This walk-through follows a three-helix minibinder of 65 residues as it changes against cysteine dioxygenase from the sponge *Amphimedon queenslandica*, an enzyme that oxidizes cysteine. All structures and binding effects here are computed estimates from models, and no experiment has tested them.

Target sequence: MGVVKMSGLVHQLVHQARRTFSREKTLPEEMEKLKKIMSQITPKDFNLDSTAIDKPWDYPPFVTDAPAAFMNVYECSEFNVAIFMLKANKEMPLHDHPEMHGLMKILSGSMCVTSYNRPEKRGSNSYIARFFRSILATPATEPCHFTPEEGNIHQIKAQDSHVAFLDILAPPYAPEEGRDCTYYFKDTKQSNQDENLIWLISGQNPSWFSCIPQPYNGPKVD

The site on the target is largely greasy and rich in proline. Y59, P60, F62, V63 and T64 form one loop patch; C211, I212 and P213 lie on a strand that runs into the loop Q214, P215, Y216, N217. Charge sits around this surface: K55 is positive, while E176, E177 and D180 are negative.

Starting binder sequence: DEEEFKRLFRAFMDSLQAVQRKGHGASAADIEELKRLFEALAASADNPKEREFVEVLRKVLEQLI

Folding the sequences together gives this model.
Amino acid sequence: MGVVKMSGLVHQLVHQARRTFSREKTLPEEMEKLKKIMSQITPKDFNLDSTAIDKPWDYPPFVTDAPAAFMNVYECSEFNVAIFMLKANKEMPLHDHPEMHGLMKILSGSMCVTSYNRPEKRGSNSYIARFFRSILATPATEPCHFTPEEGNIHQIKAQDSHVAFLDILAPPYAPEEGRDCTYYFKDTKQSNQDENLIWLISGQNPSWFSCIPQPYNGPKVD
Amino acid sequence: DEEEFKRLFRAFMDSLQAVQRKGHGASAADIEELKRLFEALAASADNPKEREFVEVLRKVLEQLI
Repeated sequence: MGVVKMSGLVHQLVHQARRTFSREKTLPEEMEKLKKIMSQITPKDFNLDSTAIDKPWDYPPFVTDAPAAFMNVYECSEFNVAIFMLKANKEMPLHDHPEMHGLMKILSGSMCVTSYNRPEKRGSNSYIARFFRSILATPATEPCHFTPEEGNIHQIKAQDSHVAFLDILAPPYAPEEGRDCTYYFKDTKQSNQDENLIWLISGQNPSWFSCIPQPYNGPKVD
Repeated sequence: DEEEFKRLFRAFMDSLQAVQRKGHGASAADIEELKRLFEALAASADNPKEREFVEVLRKVLEQLI
């Protein structure tokens, strides 16, 4: 049969992610191929319409007041793929991705992403970090990539509309392996002569932030 | 009631988060605890919006296996 299997972009994404993250060292050319696939992805590729994007926010506060939601797309030991959604004008607090690579592609809406490099410890819960970038990301924005060093911590603010974004983390968080998410808060009591440095206090997930699950109804990849 | 639903939802979410953070490292016991907490949450739903939300979570849980 001469018919080629018509692999969708989600299948291509997962297969390229396997190639990119199965190596001991991530090769730049494989990362660029992954980013190219990500740049072509739209909500339709995930069977994600406006109803699904709005659904998490249909509940009154006595059911849930979570500002964020997520869908699991694919997971293995080397990486995971998720879709995150953030309610208009809400935030994801500043948090890290220890020893991880991450990629983000906006699927719908827009958000401001402010990122810093990996924090350096200065006390028991005191850190200093160098500013890396602050961007307004939209579906037209190239995929954002952070490494274990550059841009590794970020905070996200949804603009005047709900935002949905594709997220790839490699390797996944693994608290039992020491790869757990730490949250950081600006220490306004300290100052630096270098304006690109910020003092931070580490802490736990703030009480105002939670993330509820939603079912994923797009293409499944084995 | 609302207070019990909220309490059970927080317990369910803590369990779900722990399972998801472990990924492939989650044990059968972790999964059984998550299911137990879900069933308790579902039983506590006593209005249409809570029941609707439980059905969303049921679909999520079914996809986790």

Helices 1 and 3 of the binder face the target. On helix 1, E2, F5, K6, F9, M13 and L16 line the greasy surface, and R21 pairs with the target's D180. On helix 3, F53 sits centrally, E52 pairs with the target's K55, and V60 and Q63 reach the 213–216 stretch. Each mutant below is compared with the parent, the best design so far.

### Mutant 1: K6R, F53H, Q63D

K6, on helix 1, packs against the target's F62. F53, on helix 3, fills a pocket made by Y59, V63, T64 and I212. Q63, near the end of helix 3, packs on P215 and its side chain hydrogen-bonds to the backbone of Y216.

Together these substitutions are expected to hurt binding badly, so the parent stays. The model no longer places the binder with confidence, which leaves no new contacts to read. Swapping greasy F53 for the more polar histidine is a plausible cause, though the other two changes may contribute.

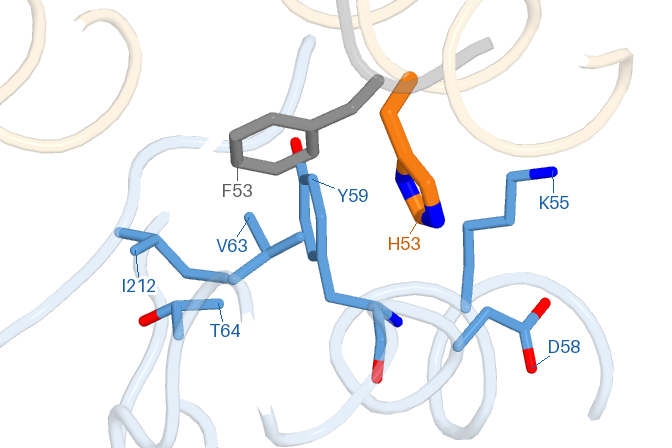
F53H, with the old side chain in gray, the new one in orange and target residues including Y59, V63, T64 and I212 in blue. In every panel, a dashed line is a polar contact in that particular model; the description keeps to bonds found in a majority of the models.

### Mutant 2: R21N, K49E, Q63F

R21, at the end of helix 1, packs on the target's P175 and forms a salt bridge with D180. K49, early in helix 3, rests on P60. Q63 makes the P215 and Y216 contacts described above.

The trio is expected to hurt severely, and the parent is kept. Again the model gives no trustworthy placement. N21 carries no charge to pair with D180, which may be part of the reason.

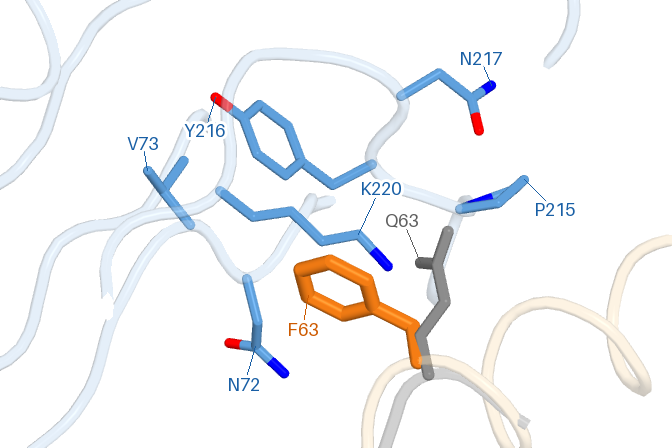
Q63F, laid onto the earlier design's pose, near the target's P215, Y216 and N217.

### Mutant 3: E39S, F53V, E62D

E39 on helix 2 and E62 on helix 3 have no steady contact with the target. F53 is the central aromatic residue already met.

This mutant is expected to hurt, though less drastically than the first two, and the parent remains. V53 now packs on the target's Y59 and P60 but loses V63, T64 and I212. F9 picks up Y59 and V63, and V56 picks up P215, while E52 loses both its salt bridge with K55 and its packing on Y59, and L57 lets go of P213. Valine's smaller side chain probably fills less of the pocket here.

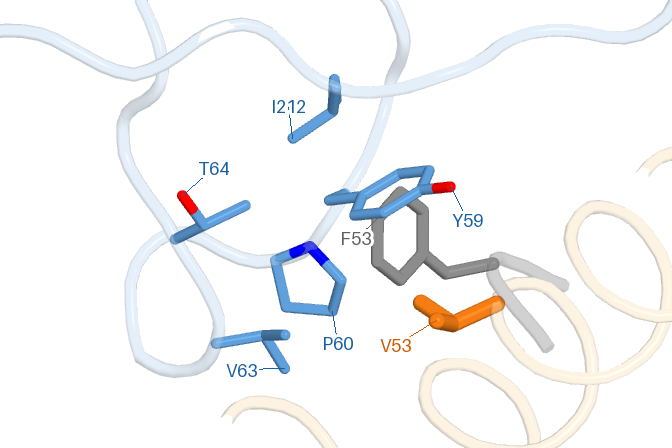
F53V beside the target's Y59, P60, V63, T64 and I212.

### Mutant 4: K22R, H24I, E50W

K22, on helix 1, lightly touches the target's E176. H24, in the loop after it, brushes C76 and S77. E50, on helix 3, lies at the edge of F62 and V63.

The combination is expected to hurt binding badly; nothing carries forward. W50 does pack on F62, R22 stays lightly against E176, and I24 loses its contact. V56 gains Y59 and P215, but E52 loses Y59 and F53 loses T64. Tryptophan's bulk may disturb these neighbors, so the added packing on F62 is no guarantee of a better interface.

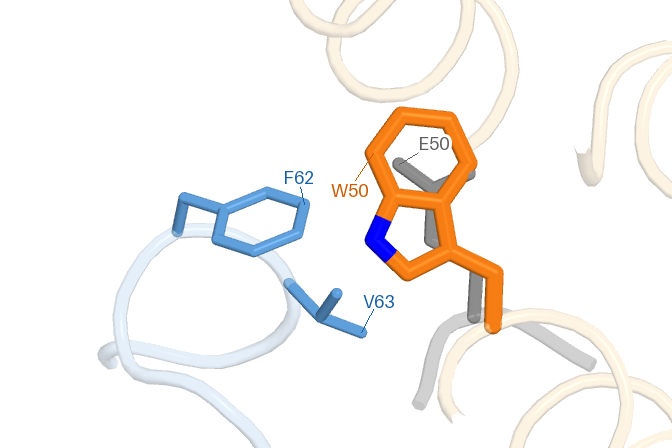
E50W next to the target's F62 and V63.

### Mutant 5: F9H, E52L, V56W

F9, midway along helix 1, packs on the target's I212. E52, on helix 3, forms the salt bridge with K55 and packs on Y59. V56, one turn further on, only skims K55, Y59, P213, Q214 and P215.

A large loss is expected, and the parent stands. The model finds no reliable placement. One likely contributor is L52, which has no charge to offer K55, but the three changes cannot be separated.

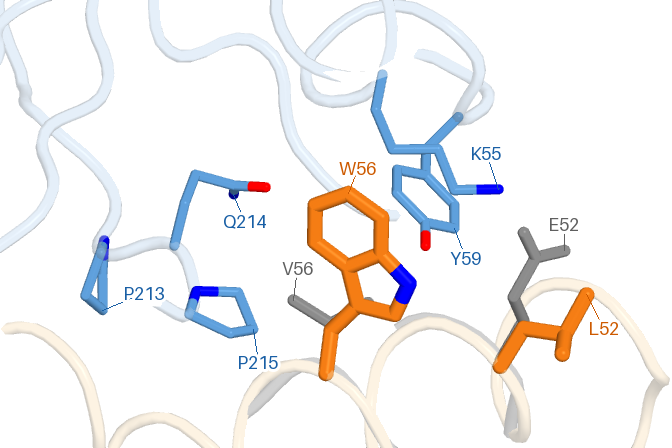
V56W and E52L around the target's K55, Y59, P213, Q214 and P215.

### Mutant 6: L16Y, F53V, V56D

L16, on helix 1, packs on the target's P213. F53 and V56 hold their helix 3 positions as before; F53V returns here in new company.

This mutant is expected to help. It becomes the new parent, with all three substitutions carried forward. Y16 keeps the P213 contact, and V53 retains only Y59. D56 now packs on K55, Y59 and P215, forms a salt bridge with K55 and hydrogen-bonds to Y59. F9 gains V63, while E52 loses Y59, L57 loses P213 and Q63 loses its packing on P215. The negative charge of D56 suits positive K55, which probably matters, although no single change can claim the gain.

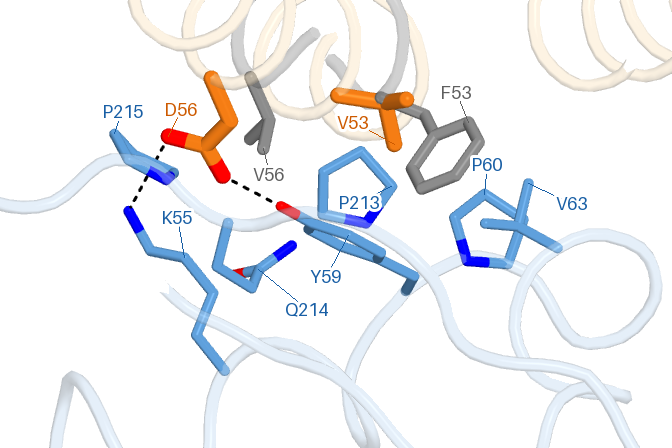
V56D and F53V near the target's K55, Y59, P60, V63, P213, Q214 and P215.

### Mutant 7: F5W, F9N, R21M

In the new parent, F5 packs on the target's F62 and F9 on V63, both from helix 1. R21 still holds P175 and D180.

These substitutions are expected to hurt badly, so the parent is unchanged. The binder moves to a different pose: W5 and N9 merely graze D160, and M21 packs on A140. Uncharged M21 cannot replace the salt bridge to D180, a plausible part of the failure.

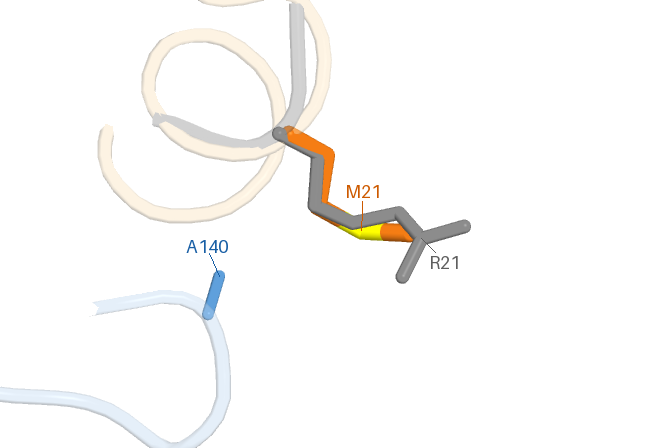
R21M near the target's A140, with the old binder laid onto the new pose.

### Mutant 8: K6R, F9L, V53N

K6 packs on the target's F62, F9 on V63, and V53 on Y59.

Expect a severe loss; the parent holds its place. The pose shifts again. R6 is left grazing N89, L9 packs on Q159 and D160, and N53 hydrogen-bonds to Q159. Polar N53 is probably a poor match for the greasy surface that V53 occupied, but its share of the loss is not isolated.

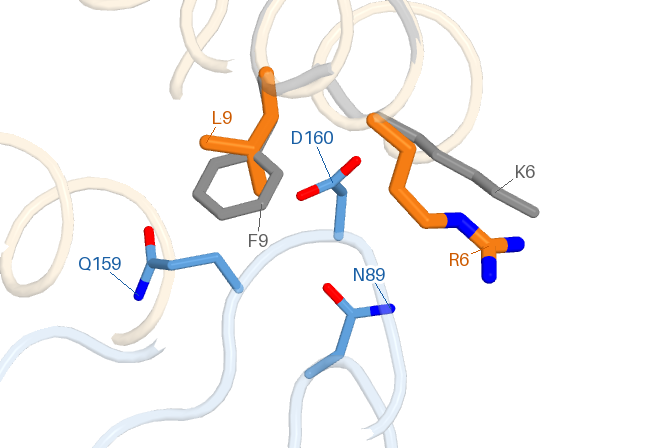
F9L and K6R near the target's N89, Q159 and D160, with the old binder laid onto the new pose.

### Mutant 9: G25Y, E32Q, E52D

G25, in the loop after helix 1, and E32, on helix 2, make no steady contact with the target. E52 packs on K55 and forms a salt bridge with it.

This set is expected to help, and all three substitutions pass into the new parent. Y25 packs on the target's E176 and E177 and hydrogen-bonds to E177. Q32 still touches nothing. D52 keeps the salt bridge but not the packing on K55. The new contacts from Y25 are the likeliest source of the gain, though they are not tested alone.

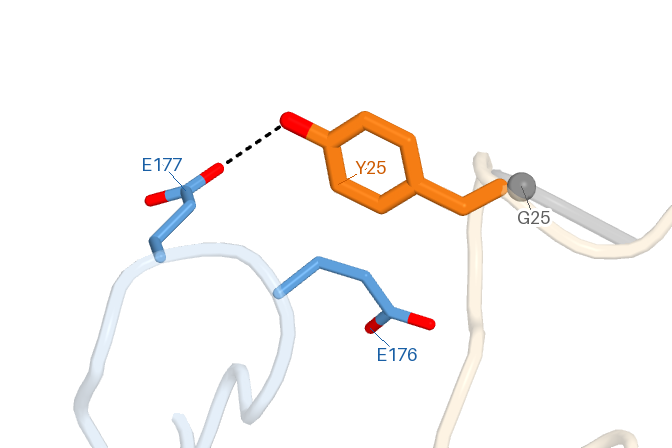
G25Y beside the target's E176 and E177.

### Mutant 10: A18I, Q20K, H24K

A18, on helix 1, and H24, in the loop, have no steady target contact. Q20, on helix 1, skims the target's F70 and N72.

The result is expected to be about even, and the parent stays. K20 packs on F70, hydrogen-bonds to N72 and forms a salt bridge with E75; K24 lightly meets E177; E3 gains packing on F62. I18 remains without contact. The contacts alone do not explain why these additions bring no clear gain.

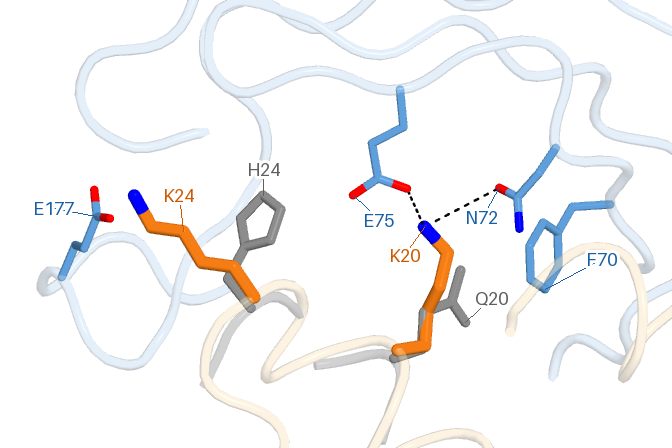
Q20K and H24K with the target's F70, N72, E75 and E177.

### Mutant 11: F5W, K6M, V53I

F5 now packs on the target's V63, K6 on F62, and V53 on Y59.

These changes are expected to hurt, and the parent is retained. All three new side chains keep the same partners, yet D56 loses its packing on Y59. That loss may contribute, but the contacts do not fully account for the result.

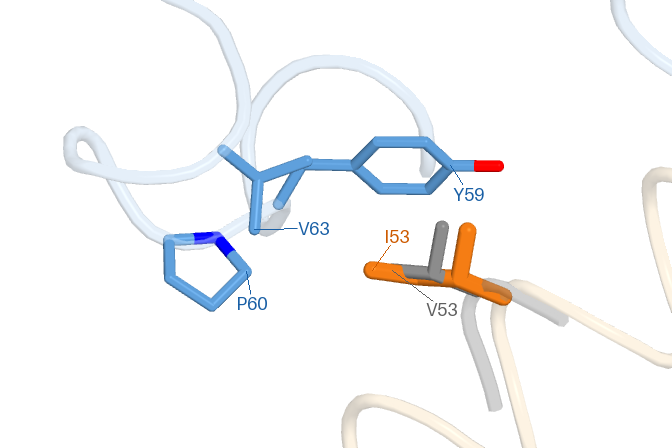
V53I near the target's Y59, P60 and V63.

### Mutant 12: E2L, Q20F, D56K

E2, at the start of helix 1, packs on the target's F62. Q20 skims F70 and N72. D56 pairs with K55, hydrogen-bonds to Y59 and packs on Y59 and P215.

Binding is expected to suffer badly, so the parent remains. L2 still packs on F62, F20 packs on F70, and F9 gains Y59. K56 keeps its packing but loses the salt bridge and hydrogen bond, and D52 loses its salt bridge with K55 too. Putting a positive charge near positive K55 is the likely problem.

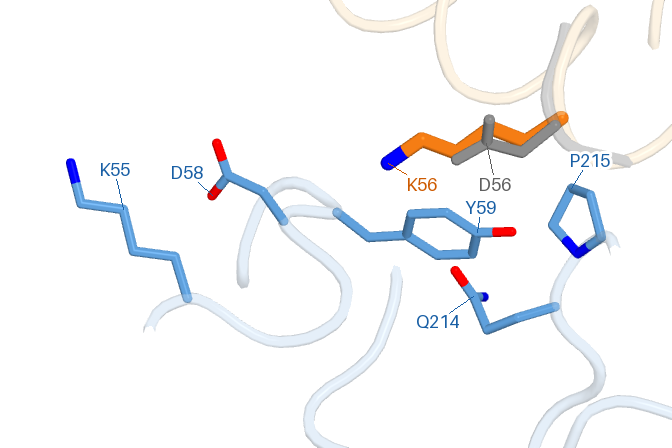
D56K around the target's K55, D58, Y59, Q214 and P215.

### Mutant 13: L8R, N47T, K59Q

L8, on helix 1, and N47, in the loop before helix 3, have no steady contact with the target. K59, on helix 3, packs on P215.

Little change is expected, and the parent is kept. Q59 still packs on P215, while R8 and T47 stay clear of the target. The preserved contact fits the near-even result and suggests that a charge at 59 is not essential.

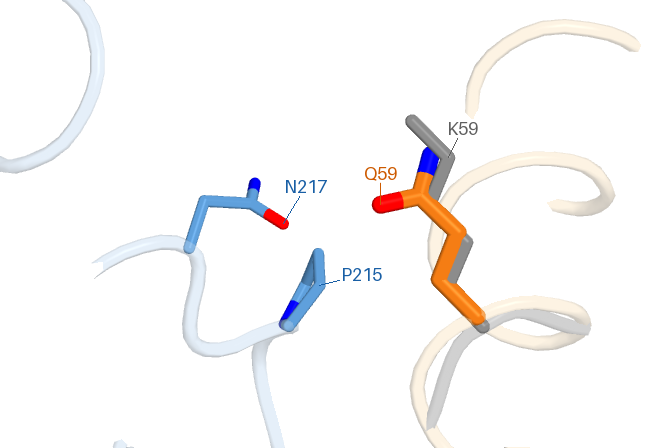
K59Q near the target's P215 and N217.

### Mutant 14: F9L, M13F, V53T

F9 now packs on the target's V63, T64 and I212. M13, one turn along helix 1, packs on I212 and P213, and V53 on Y59.

The trio is expected to hurt severely, leaving the parent in place. L9 packs on P60 and V63 but loses T64 and I212. F13 adds Y59 to its partners, T53 keeps Y59, and K49 gains a salt bridge with D58. Against that, F5 loses V63 and D56 loses its hydrogen bond to Y59. The smaller, non-aromatic L9 may fill the greasy patch less well.

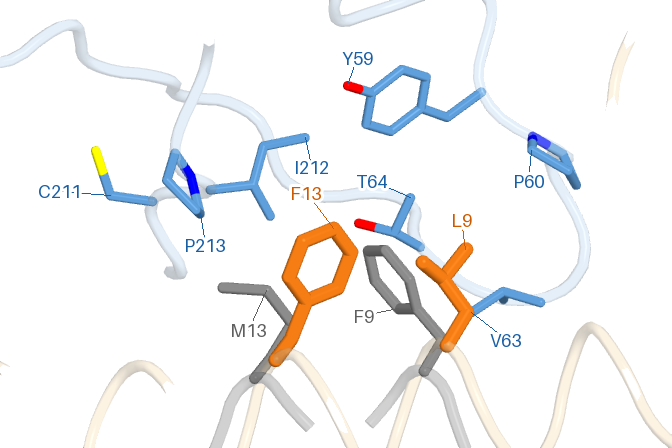
M13F and F9L with target residues including Y59, V63, T64, I212 and P213.

### Mutant 15: E2Q, Q20D, Y25E

E2 packs on the target's F62, Q20 skims F70 and N72, and Y25 packs on E176 and E177 with a hydrogen bond to E177.

The prediction is essentially a tie, and the parent stays. Q2 keeps F62, D20 grazes N72, and E3 gains F62. E25 places a negative charge close to negative E176, which should be unfavorable, yet no clear loss follows. The contacts do not settle why.

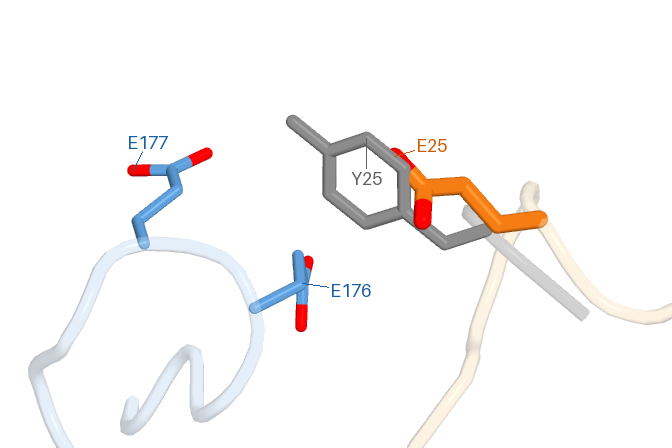
Y25E beside the target's E176 and E177.

### The final design

The best design is the parent set by mutant 9. It carries L16Y, G25Y, E32Q, E52D, F53V and V56D, and is expected to bind far better than the start.

Final binder sequence: DEEEFKRLFRAFMDSYQAVQRKGHYASAADIQELKRLFEALAASADNPKERDVVEDLRKVLEQLI

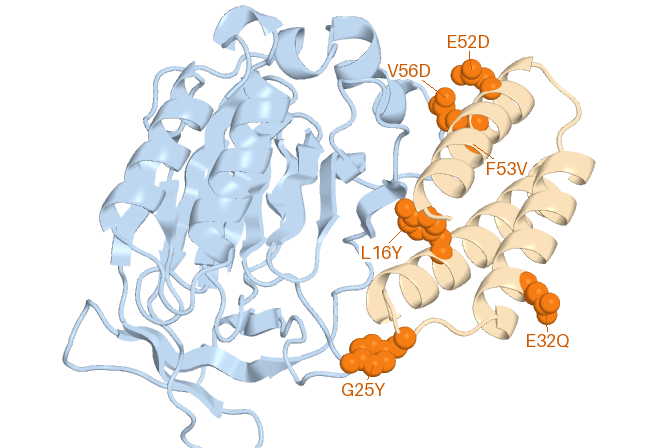
The whole final complex, with the target in pale blue, the binder in pale orange and the side chains that differ from the start as orange spheres.

### What this target wants from a binder

The predictions favor a greasy ridge on helix 1: F5, F9 and M13 against the target's V63, T64, I212 and P213, with Y16 on P213. Every group that replaces F5 or F9 is expected to hurt, though none tests either alone.

At 53, on helix 3, valine serves the final design. Histidine, asparagine and threonine all appear in badly hurt groups, so polar side chains look risky there; isoleucine also sits in a losing group.

Near the target's K55, the predictions favor acids at 52 and 56. Avoid a positive charge at 56. At the other end, keep R21 for D180. Q63, which reaches the backbone of Y216, is also best kept, since both groups that change it fare badly.

Other positions look more forgiving. Glutamine can replace K59 or E2, and position 20 accepts lysine or aspartate, all within near-even groups. Y25 offers contacts to E176 and E177, but its value remains uncertain. Finally, added contacts or bulk do not ensure a gain, as E50W shows.